# Antibody mutations against an IclR-type helix-turn-helix protein

The target was an HTH iclR-type domain-containing protein, and the sequence used may represent just one domain of it.

Target sequence: MSSRGSYVLASVSRAVRTVELVAESGAMRLAELASCLGVSRPGAFRIAQTLVAHRWLVQGMDRRYRIGPAVRALSADPGPGPADGSAQRPGRSTDA

Its binding site combined helix, strand and loop residues, and the binder was an antibody Fv with a heavy and a light variable domain.

Starting design: VH: EVQLVQSGAEVKKPGSSVKVSCKASGYTFSDSEISWVRQAPGQGLEWMGEINPFIGLINYAQKFQGRVTITADESTSTAYMELSSLRSEDTAVYYCARKDTDSPAFDYWGQGTLVTVSS VL: NFMLTQPHSVSESPGKTVTISCTRSSGSIGRMDVQWYQQRPGSAPTTVIYRNNERPSGVPDRFSGSIDSSSNSASLTISGLKTEDEADYYCQSADENEPQLVFGGGTKLTVL

Predicted structure:
């Protein structure tokens, strides 16, 4: 086994994996996410809803999870410039 | 067994408020959204809003924005809907319903609470 | 902001087939899922179809749902009608852009 795997926090790893899965598929329902993560539906729900609370995901009324505006804003952040308050840039789209 | 048990019928005067409760049992309360849906006598179903108890997100139907307040108390597994400035057309049966986590369906409904608004 | 339009009433004889339509006024019906609920007099609604064409456990396979993108409508089809199917039926769907749910006006099914 890899010694680096023993330092990985499972819940953080699953949250990262969740974002990757949703970005790759475009949209996912909870059952699909739970299956891909190998966790129970309540476990997947708590991970996905935590990401919704941080706007890393959005959940449509169709119950599908999609990439949220916070993730898009992070990828759009210009490189390092002078240290100023630009880290507070809006990180979201207008989607709900 | 999942159950949603609502508070009893109410008679109210115009201009007052009503607060209906919905006590959930048989599942972990924070794992599902609760919606409120009303039905005036002889009329159809009308969605009023919903609460996600896990993250605290609340959505209101545009028609009721400003008059409805939806809350939840996780310690008692109870959701509440308060409708203010009551009018005679607010006479209806008020239902709570649990939203399925994987589909947009309501999989369990409360028994309904009749609210009658009359002078 | 959209409406779901259903016929006010339909009727049909036991053993026959009935179809109840649900037409969406704006946005695409195929993009958002459609649910169908049955409500018997004096009772809370129950789900008979979700996600356009899926049946919850316990709902007989004579209930089916379909989507017609060209007419922007959904249909609930009940075959082998029984007197116990006499009820009100509601379709329901969601706004594509806002966190809003909408029910159709309802259809009273009479089994004669």
């Amino acid at each position: 086994m890899s010694s680096r795997g023993s330092y990985v926090l499972a819940s953080v790893s699953r949250a990262v994996r969740t974002v990757e899965l949703v970005a790759e598929s475009g949209a996912m329902r909870l059952a699909e996410l739970a299956s891909c993560l190998g966790v129970s539906r309540p476990g997947a729900f708590r991970i996905a809803q935590t990401l919704v609370a941080h706007r890393w995901l959005v959940q449509g009324m169709d119950r599908r999870y999609r990439i949220g505006p916070a993730v898009r804003a992070l990828s759009a952040d210009p490189g390092p410039g002078p240290a100023d308050g630009s880290a507070q840039r809006p990180g979201r789209s207008t989607d709900a | 067994e999942v159950q949603l048990v609502q508070s009893g019928a109410e008679v109210k005067k115009p201009g007052s408020s009503v607060k209906v409760s919905c006590k959930a049992s048989g599942y972990t309360f924070s794992d599902s959204e609760i919606s409120w849906v009303r039905q005036a006598p002889g009329q159809g179903l009308e969605w009023m809003g919903e609460i996600n108890p896990f993250i605290g997100l609340i959505n209101y139907a545009q028609k009721f924005q400003g008059r409805v307040t939806i809350t939840a108390d996780e310690s008692t597994s109870t959701a509440y809907m308060e409708l203010s400035s009551l009018r005679s057309e607010d006479t209806a049966v008020y239902y709570c319903a649990r939203k399925d986590t994987d589909s947009p369906a309501f999989d369990y409904w409360g028994q309904g609470t009749l609210v009658t608004v009359s002078s | 902001n959209f409406m779901l339009t259903q016929p006010h009433s339909v009727s049909e004889s036991p053993g026959k087939t009935v179809t109840i339509s649900c037409t969406r006024s704006s946005g695409s019906i195929g993009r958002m899922d459609v649910q169908w609920y049955q409500q018997r007099p004096g009772s809370a609604p129950t789900t008979v179809i979700y996600r356009n064409n899926e049946r919850p456990s316990g709902v007989p396979d004579r209930f089916s749902g379909s989507i017609d993108s060209s007419s922007n409508s959904a249909s609930l089809t009940i075959s082998g009608l029984k007197t116990e199917d006499e009820a009100d039926y509601y379709c329901q769907s969601a706004d594509e852009n806002e966190p809003q749910l909408v029910f159709g006006g309802g259809t009273k099914l009479t089994v004669l």

On the target, the helices supplied Leu30, Ala31, Arg41, Pro42, Phe45, Arg46, Gln49, Thr50, Val52 and Ala53. Gln59 and Arg63 lay in strands, and Arg29, Met61 and Asp62 in loops. Antibody residues are marked heavy or light and numbered sequentially along each chain, not by an antibody scheme.

Nothing was measured at the bench: every structure and every outcome came from computation. Each round tested a mutation on the current lead, the best design up to that point.

## CDR-L2 and CDR-H3

Round 1 made light R51Y in CDR-L2, where the arginine lay against target Arg29 despite their shared positive charge. The variant was predicted to bind about as well as the starting design, which remained the current lead. Light Tyr51 kept the packing and added a hydrogen bond to target Arg29. Trading a like-charge pairing for a hydrogen bond looked favorable, so the contacts did not explain the lack of gain.

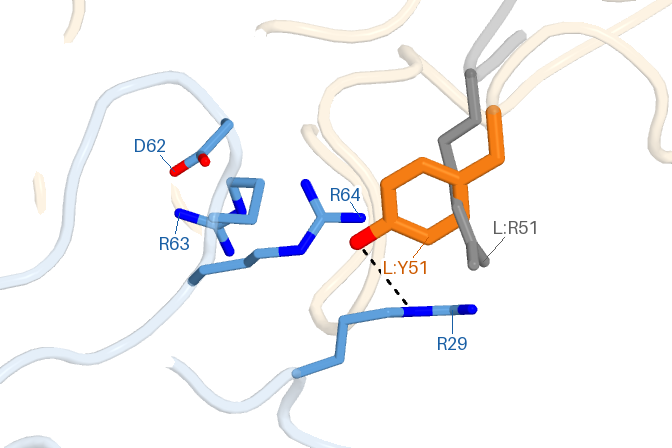
Light R51Y beside target Arg29, Asp62, Arg63 and Arg64, with the old side chain in gray, the new one in orange and target residues in blue. Dashes in these pictures mark polar contacts in a single prediction; some don't hold up in repeat predictions, and the text doesn't count them.

Round 2 tested heavy S103G in CDR-H3, at a serine that only grazed target Arg63. With glycine in place, predicted binding fell sharply, and the serine stayed. The variant could not be placed on the target with confidence. So faint a contact hardly accounted for the loss, but glycine may have made the loop too flexible to position its neighbors.

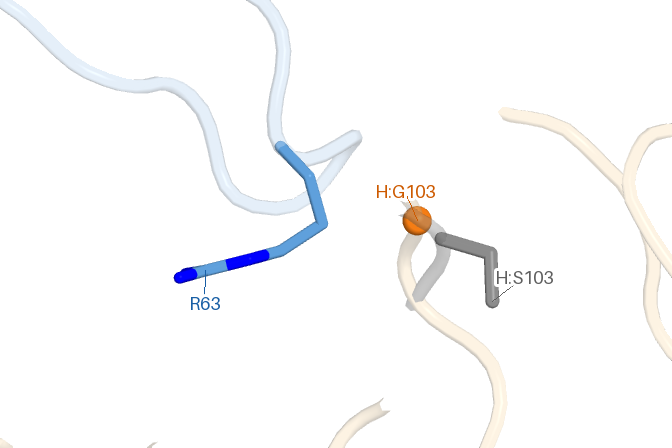
Heavy S103G with target Arg63.

Round 3 introduced heavy D102T. This CDR-H3 aspartate made a backbone hydrogen bond with target Arg29, bonded to the backbone of target Leu30 and Ala31, and rested against target Arg29 and Ala31. The computed verdict was a probable large impairment, and the mutation was dropped. No reliable binding geometry emerged. A carboxylate suits the exposed backbone amides at the start of a helix, and neutral, branched threonine probably could not reproduce that fit.

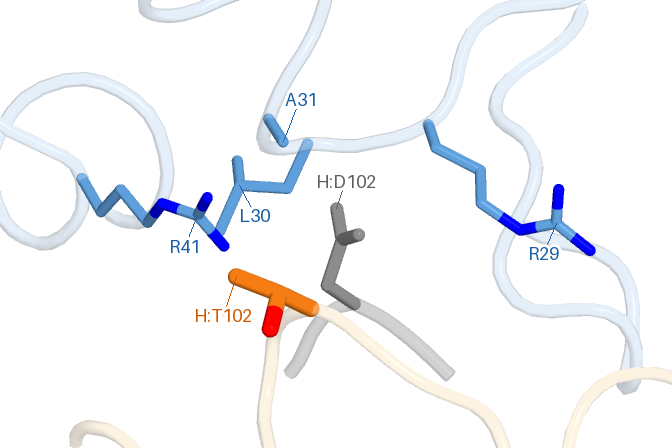
Heavy D102T laid onto the earlier design's pose, with target Arg29, Leu30, Ala31 and Arg41.

Round 4 made heavy P104L, replacing a CDR-H3 proline that leaned on target Arg63. When it was modeled, the complex was stabilized, and the variant became the current lead. Heavy Leu104 still packed against target Arg63, while heavy Thr101 and Ser103 each gained a backbone hydrogen bond to that residue. Light Leu101 lost its contact with target Met61. Removing the proline ring probably let the loop settle more closely along the target strand.

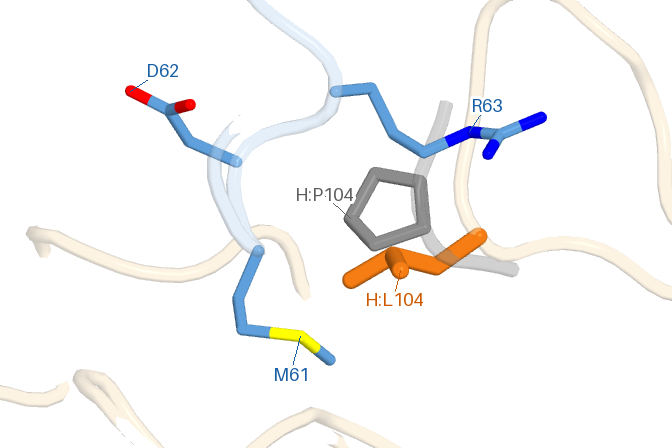
Heavy P104L with target Met61, Asp62 and Arg63.

## CDR-H2 and the edge of CDR-L3

Round 5 tested heavy F54E in CDR-H2, where the phenylalanine lay across Phe45, Arg46 and Gln49 of a target helix. The variant was expected to bind far less tightly than the current lead and was set aside. Its position on the target was uncertain. Although glutamate might have paired with target Arg46, this patch apparently favored a broad nonpolar ring over a charge that is costly to bury.

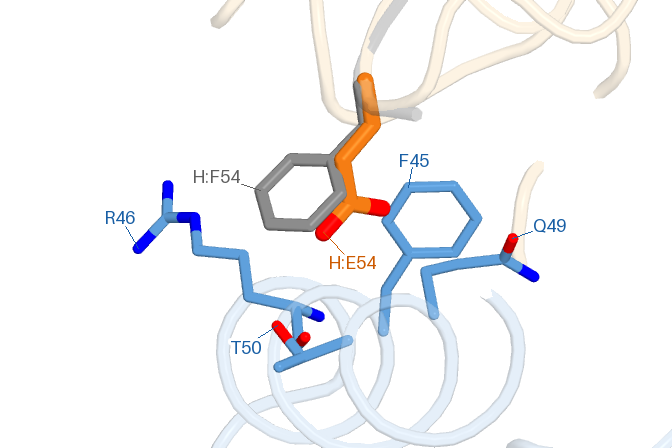
Heavy F54E laid onto the earlier design's pose, with target Phe45, Arg46, Gln49 and Thr50.

Round 6 reversed a charge in CDR-L3 with light E96K, at a glutamate that just brushed target Met61. With lysine in place, computed binding fell, so the glutamate was retained. Light Lys96 was equally peripheral, leaving no direct contact to explain the result. Longer-range repulsion from the arginine-rich site was one possibility.

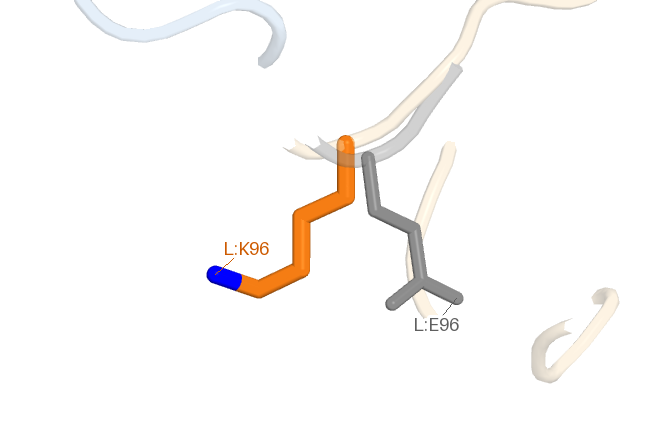
Light E96K, with the old binder laid onto the new pose and no target residue close enough to draw.

Round 7 made heavy F54R, again replacing the ring that covered target Phe45, Arg46 and Gln49. The prediction was a probable severe impairment, and the current lead stood. There was no trustworthy pose from which to read contacts. Repulsion from target Arg46 may have contributed, but since glutamate had also fared badly, the simpler inference was that neither charge could replace the aromatic packing.

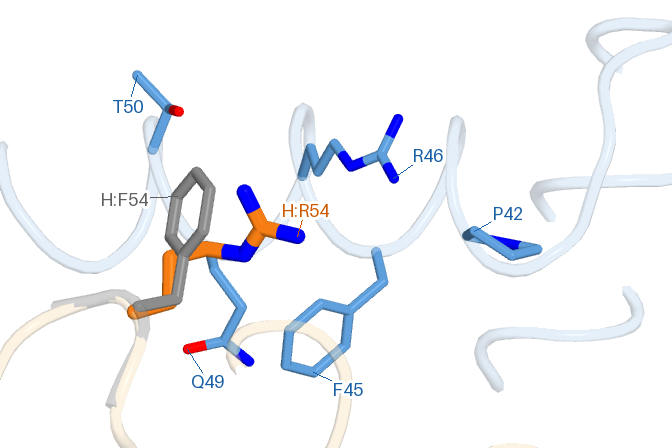
Heavy F54R laid onto the earlier design's pose, with target Pro42, Phe45, Arg46, Gln49 and Thr50.

## Light position 32 and the heavy-chain loops

Round 8 shortened a CDR-L1 side chain with light M32A. The methionine had packed against the target loop residues Met61 and Asp62. The variant was predicted to associate less readily than the current lead and was not kept. Light Ala32 scarcely reached target Met61, and heavy Phe54 lost its contact with target Phe45. A methyl group was probably too small to support the target loop, and the antibody may have shifted as a result.

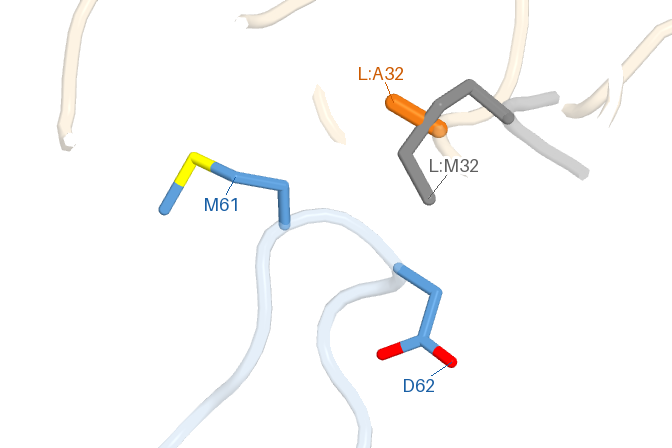
Light M32A with target Met61 and Asp62.

Round 9 tried light M32V at the same methionine beside target Met61 and Asp62. In the model, the stability of the complex was essentially unaffected, and the current lead was unchanged. Light Val32 packed against target Met61 alone, and heavy Lys99 no longer rested on target Arg63. Valine seemed to offer enough nonpolar bulk to hold the target loop where alanine had not.

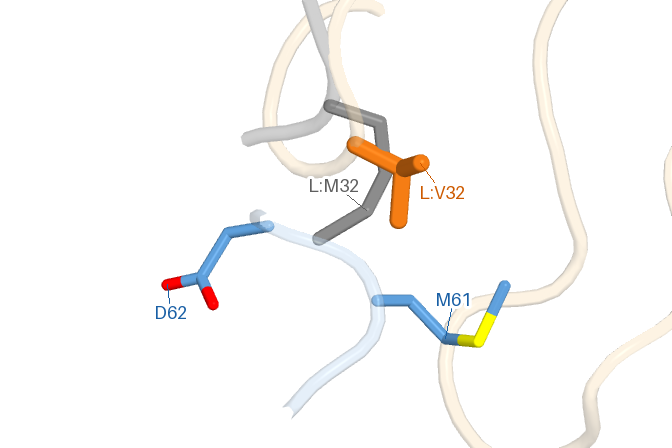
Light M32V with target Met61 and Asp62.

Round 10 repeated heavy D102T, now alongside heavy Leu104. Here the aspartate had the same hydrogen bonds to target Arg29, Leu30 and Ala31, and packed against target Ala31 and Arg41. The variant was expected to bind much less tightly than the current lead and was discarded. Once more, no dependable complex was obtained. The extra bonds to target Arg63 apparently could not make up for losing the aspartate.

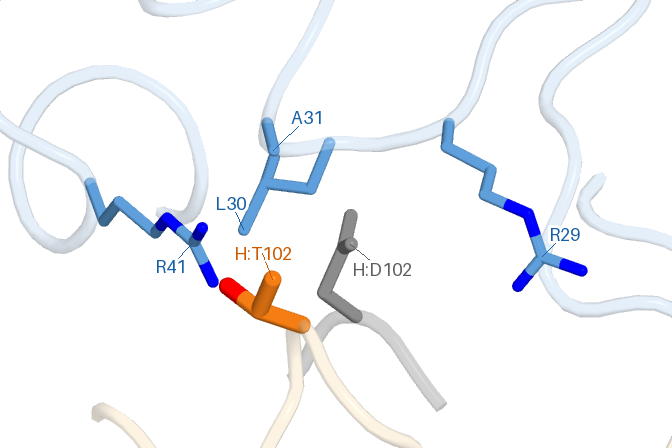
Heavy D102T laid onto the earlier design's pose, beside target Arg29, Leu30, Ala31 and Arg41.

Round 11 made light M32I, another replacement for the methionine contacting target Met61 and Asp62. With isoleucine in place, predicted binding rose, and the mutation joined heavy P104L in the current lead. Light Ile32 kept both contacts. Heavy Lys99 stopped packing against target Arg63, but that had also happened with valine, without a gain. Isoleucine may have combined enough reach for both loop residues with less flexibility than methionine, lowering the cost of holding it in place.

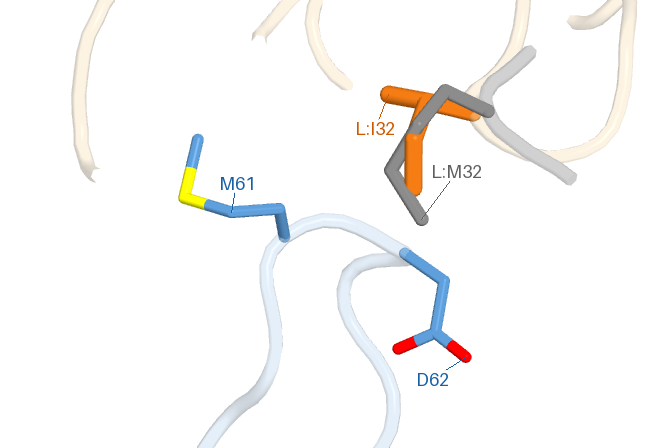
Light M32I with target Met61 and Asp62.

Round 12 tested heavy F54Q. In the current lead, the ring touched target Thr50 as well as Phe45, Arg46 and Gln49. The calculation pointed to a probable impairment, and phenylalanine stayed. Heavy Gln54 packed only against target Arg46. A neutral polar residue thus seemed less disruptive than either charged one, but it covered much less of the helix than the ring had.

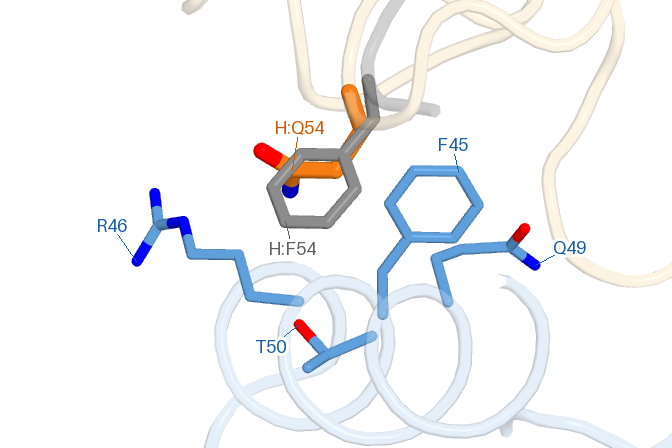
Heavy F54Q with target Phe45, Arg46, Gln49 and Thr50.

## CDR-L3 and CDR-L1

Round 13 made light E96D, shortening the glutamate at the fringe of target Met61. The variant was predicted to associate about as readily as the current lead and was not carried forward. Light Asp96 made the same marginal contact. Taken with the lysine result, this suggested that charge mattered more here than side-chain length.

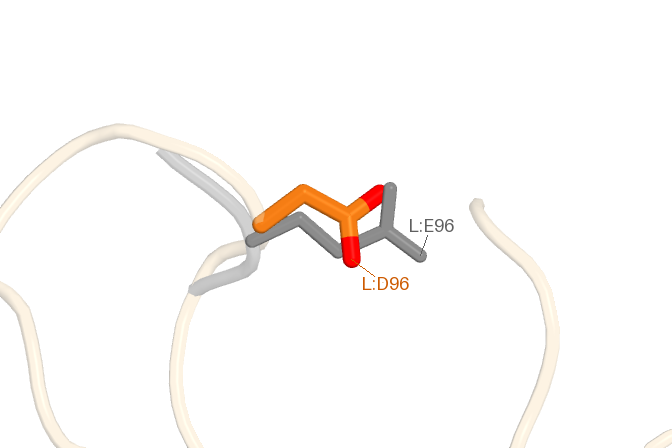
Light E96D, with no target residue close enough to draw.

Round 14 introduced light R31Y in CDR-L1, where the arginine made only glancing contact with target Asp62. When it was modeled, the complex was destabilized, so the arginine remained. Light Tyr31 also just skimmed target Asp62, while heavy Phe54 lost its packing against target Phe45. The cause may have been that distant shift or the loss of a weak attraction to the target aspartate.

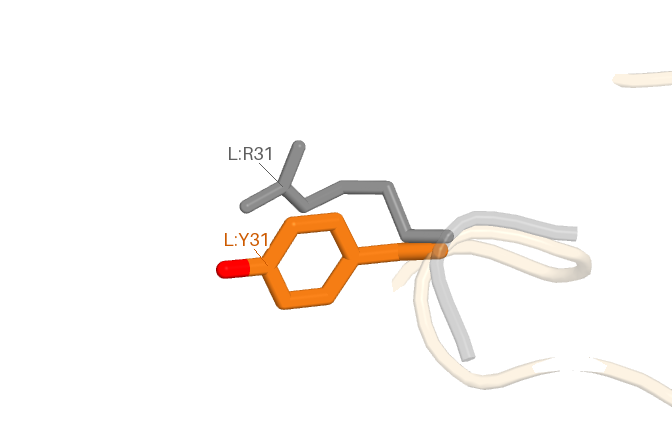
Light R31Y, with no target residue near enough to be shown.

Round 15 tested light N97R, at a CDR-L3 asparagine that hardly reached target Met61. The variant was expected to bind about as well as the current lead, which was retained. Light Arg97 engaged target Met61 no more than the asparagine had. The side chain probably faced solvent, where its extra length and charge mattered little.

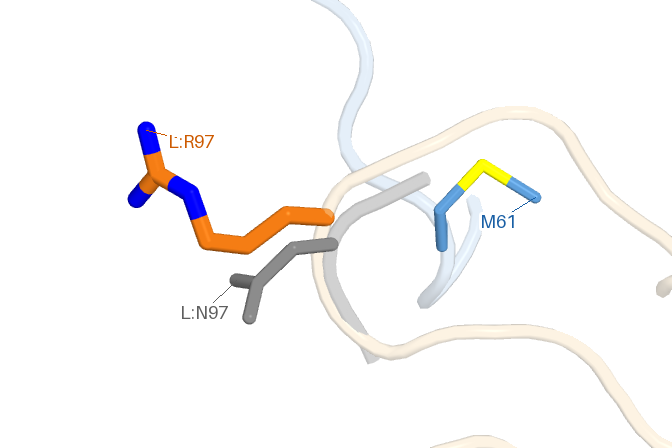
Light N97R with target Met61.

Round 16 made light P99L, replacing a CDR-L3 proline in faint contact with target Met61. With leucine in place, modeled binding fell, and the proline was kept. Light Leu99 did pack against target Met61, but light Ile32 lost its contact with target Asp62. The larger side chain, or the loss of proline's constraint, may have disturbed the neighboring fit by more than the new contact was worth.

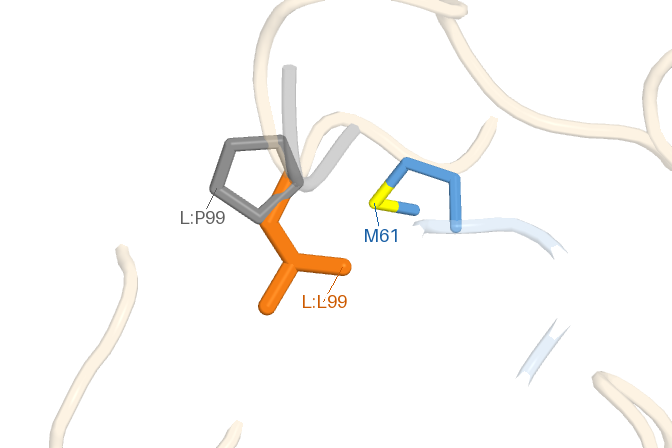
Light P99L with target Met61.

Round 17 tested light D33T in CDR-L1, where the aspartate formed a salt bridge with target Arg29. The variant was predicted to associate far less readily than the current lead and was rejected. The antibody could no longer be positioned reliably. Threonine cannot form that salt bridge, and removing the negative charge may also have left the repulsion between light Arg51 and target Arg29 unbalanced.

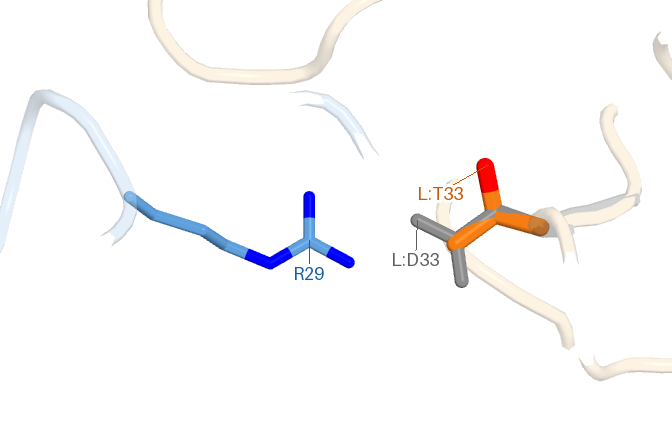
Light D33T laid onto the earlier design's pose, with target Arg29.

## The whole interface

The best design overall carried heavy P104L/light M32I. It was predicted to bind far better than the starting design, and its interface was modeled with confidence.

Final design: VH: EVQLVQSGAEVKKPGSSVKVSCKASGYTFSDSEISWVRQAPGQGLEWMGEINPFIGLINYAQKFQGRVTITADESTSTAYMELSSLRSEDTAVYYCARKDTDSLAFDYWGQGTLVTVSS VL: NFMLTQPHSVSESPGKTVTISCTRSSGSIGRIDVQWYQQRPGSAPTTVIYRNNERPSGVPDRFSGSIDSSSNSASLTISGLKTEDEADYYCQSADENEPQLVFGGGTKLTVL

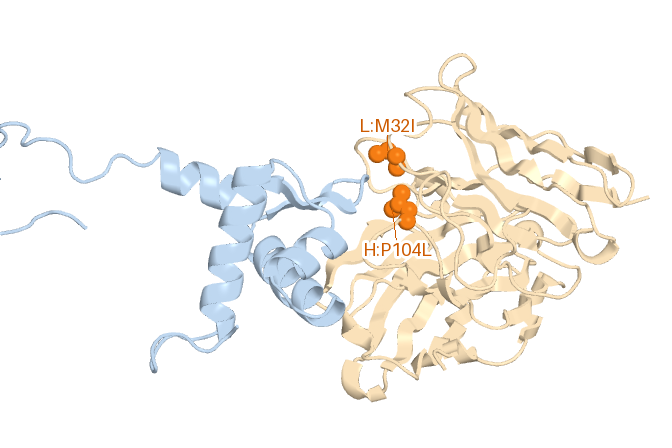
The whole final complex, with the target in pale blue, the antibody in pale orange and the side chains of heavy P104L/light M32I as orange spheres.

The predictions favored a binder that met this target's arginines with acidic residues, its exposed backbone with hydrogen bonds, and its nonpolar patches with well-fitted hydrophobic side chains. Around target Arg29, that meant two aspartates: light Asp33 for the salt bridge and heavy Asp102 for the backbone of target Leu30 and Ala31. Heavy Asp31 and Glu33 formed further salt bridges with target Arg46 and Arg63, respectively, although neither was tested by mutation.

On the target helix from Phe45 to Thr50, the favored residue was the aromatic heavy Phe54, flanked by the untested heavy Asn52 and Ile55. Along target Arg63, the models preferred leucine to proline at heavy 104 and serine to glycine at heavy 103, suggesting a loop able to form backbone bonds without becoming floppy. Against target Met61 and Asp62, light 32 called for a sizeable hydrophobic residue, with isoleucine ahead of methionine and valine.

The predictions argued against threonine in place of either tested aspartate, charged or polar residues at heavy 54, glycine at heavy 103 and alanine at light 32. At the rim, they favored keeping light Arg31, light Pro99 and an acid at light 96, even though these residues made little direct contact with the target.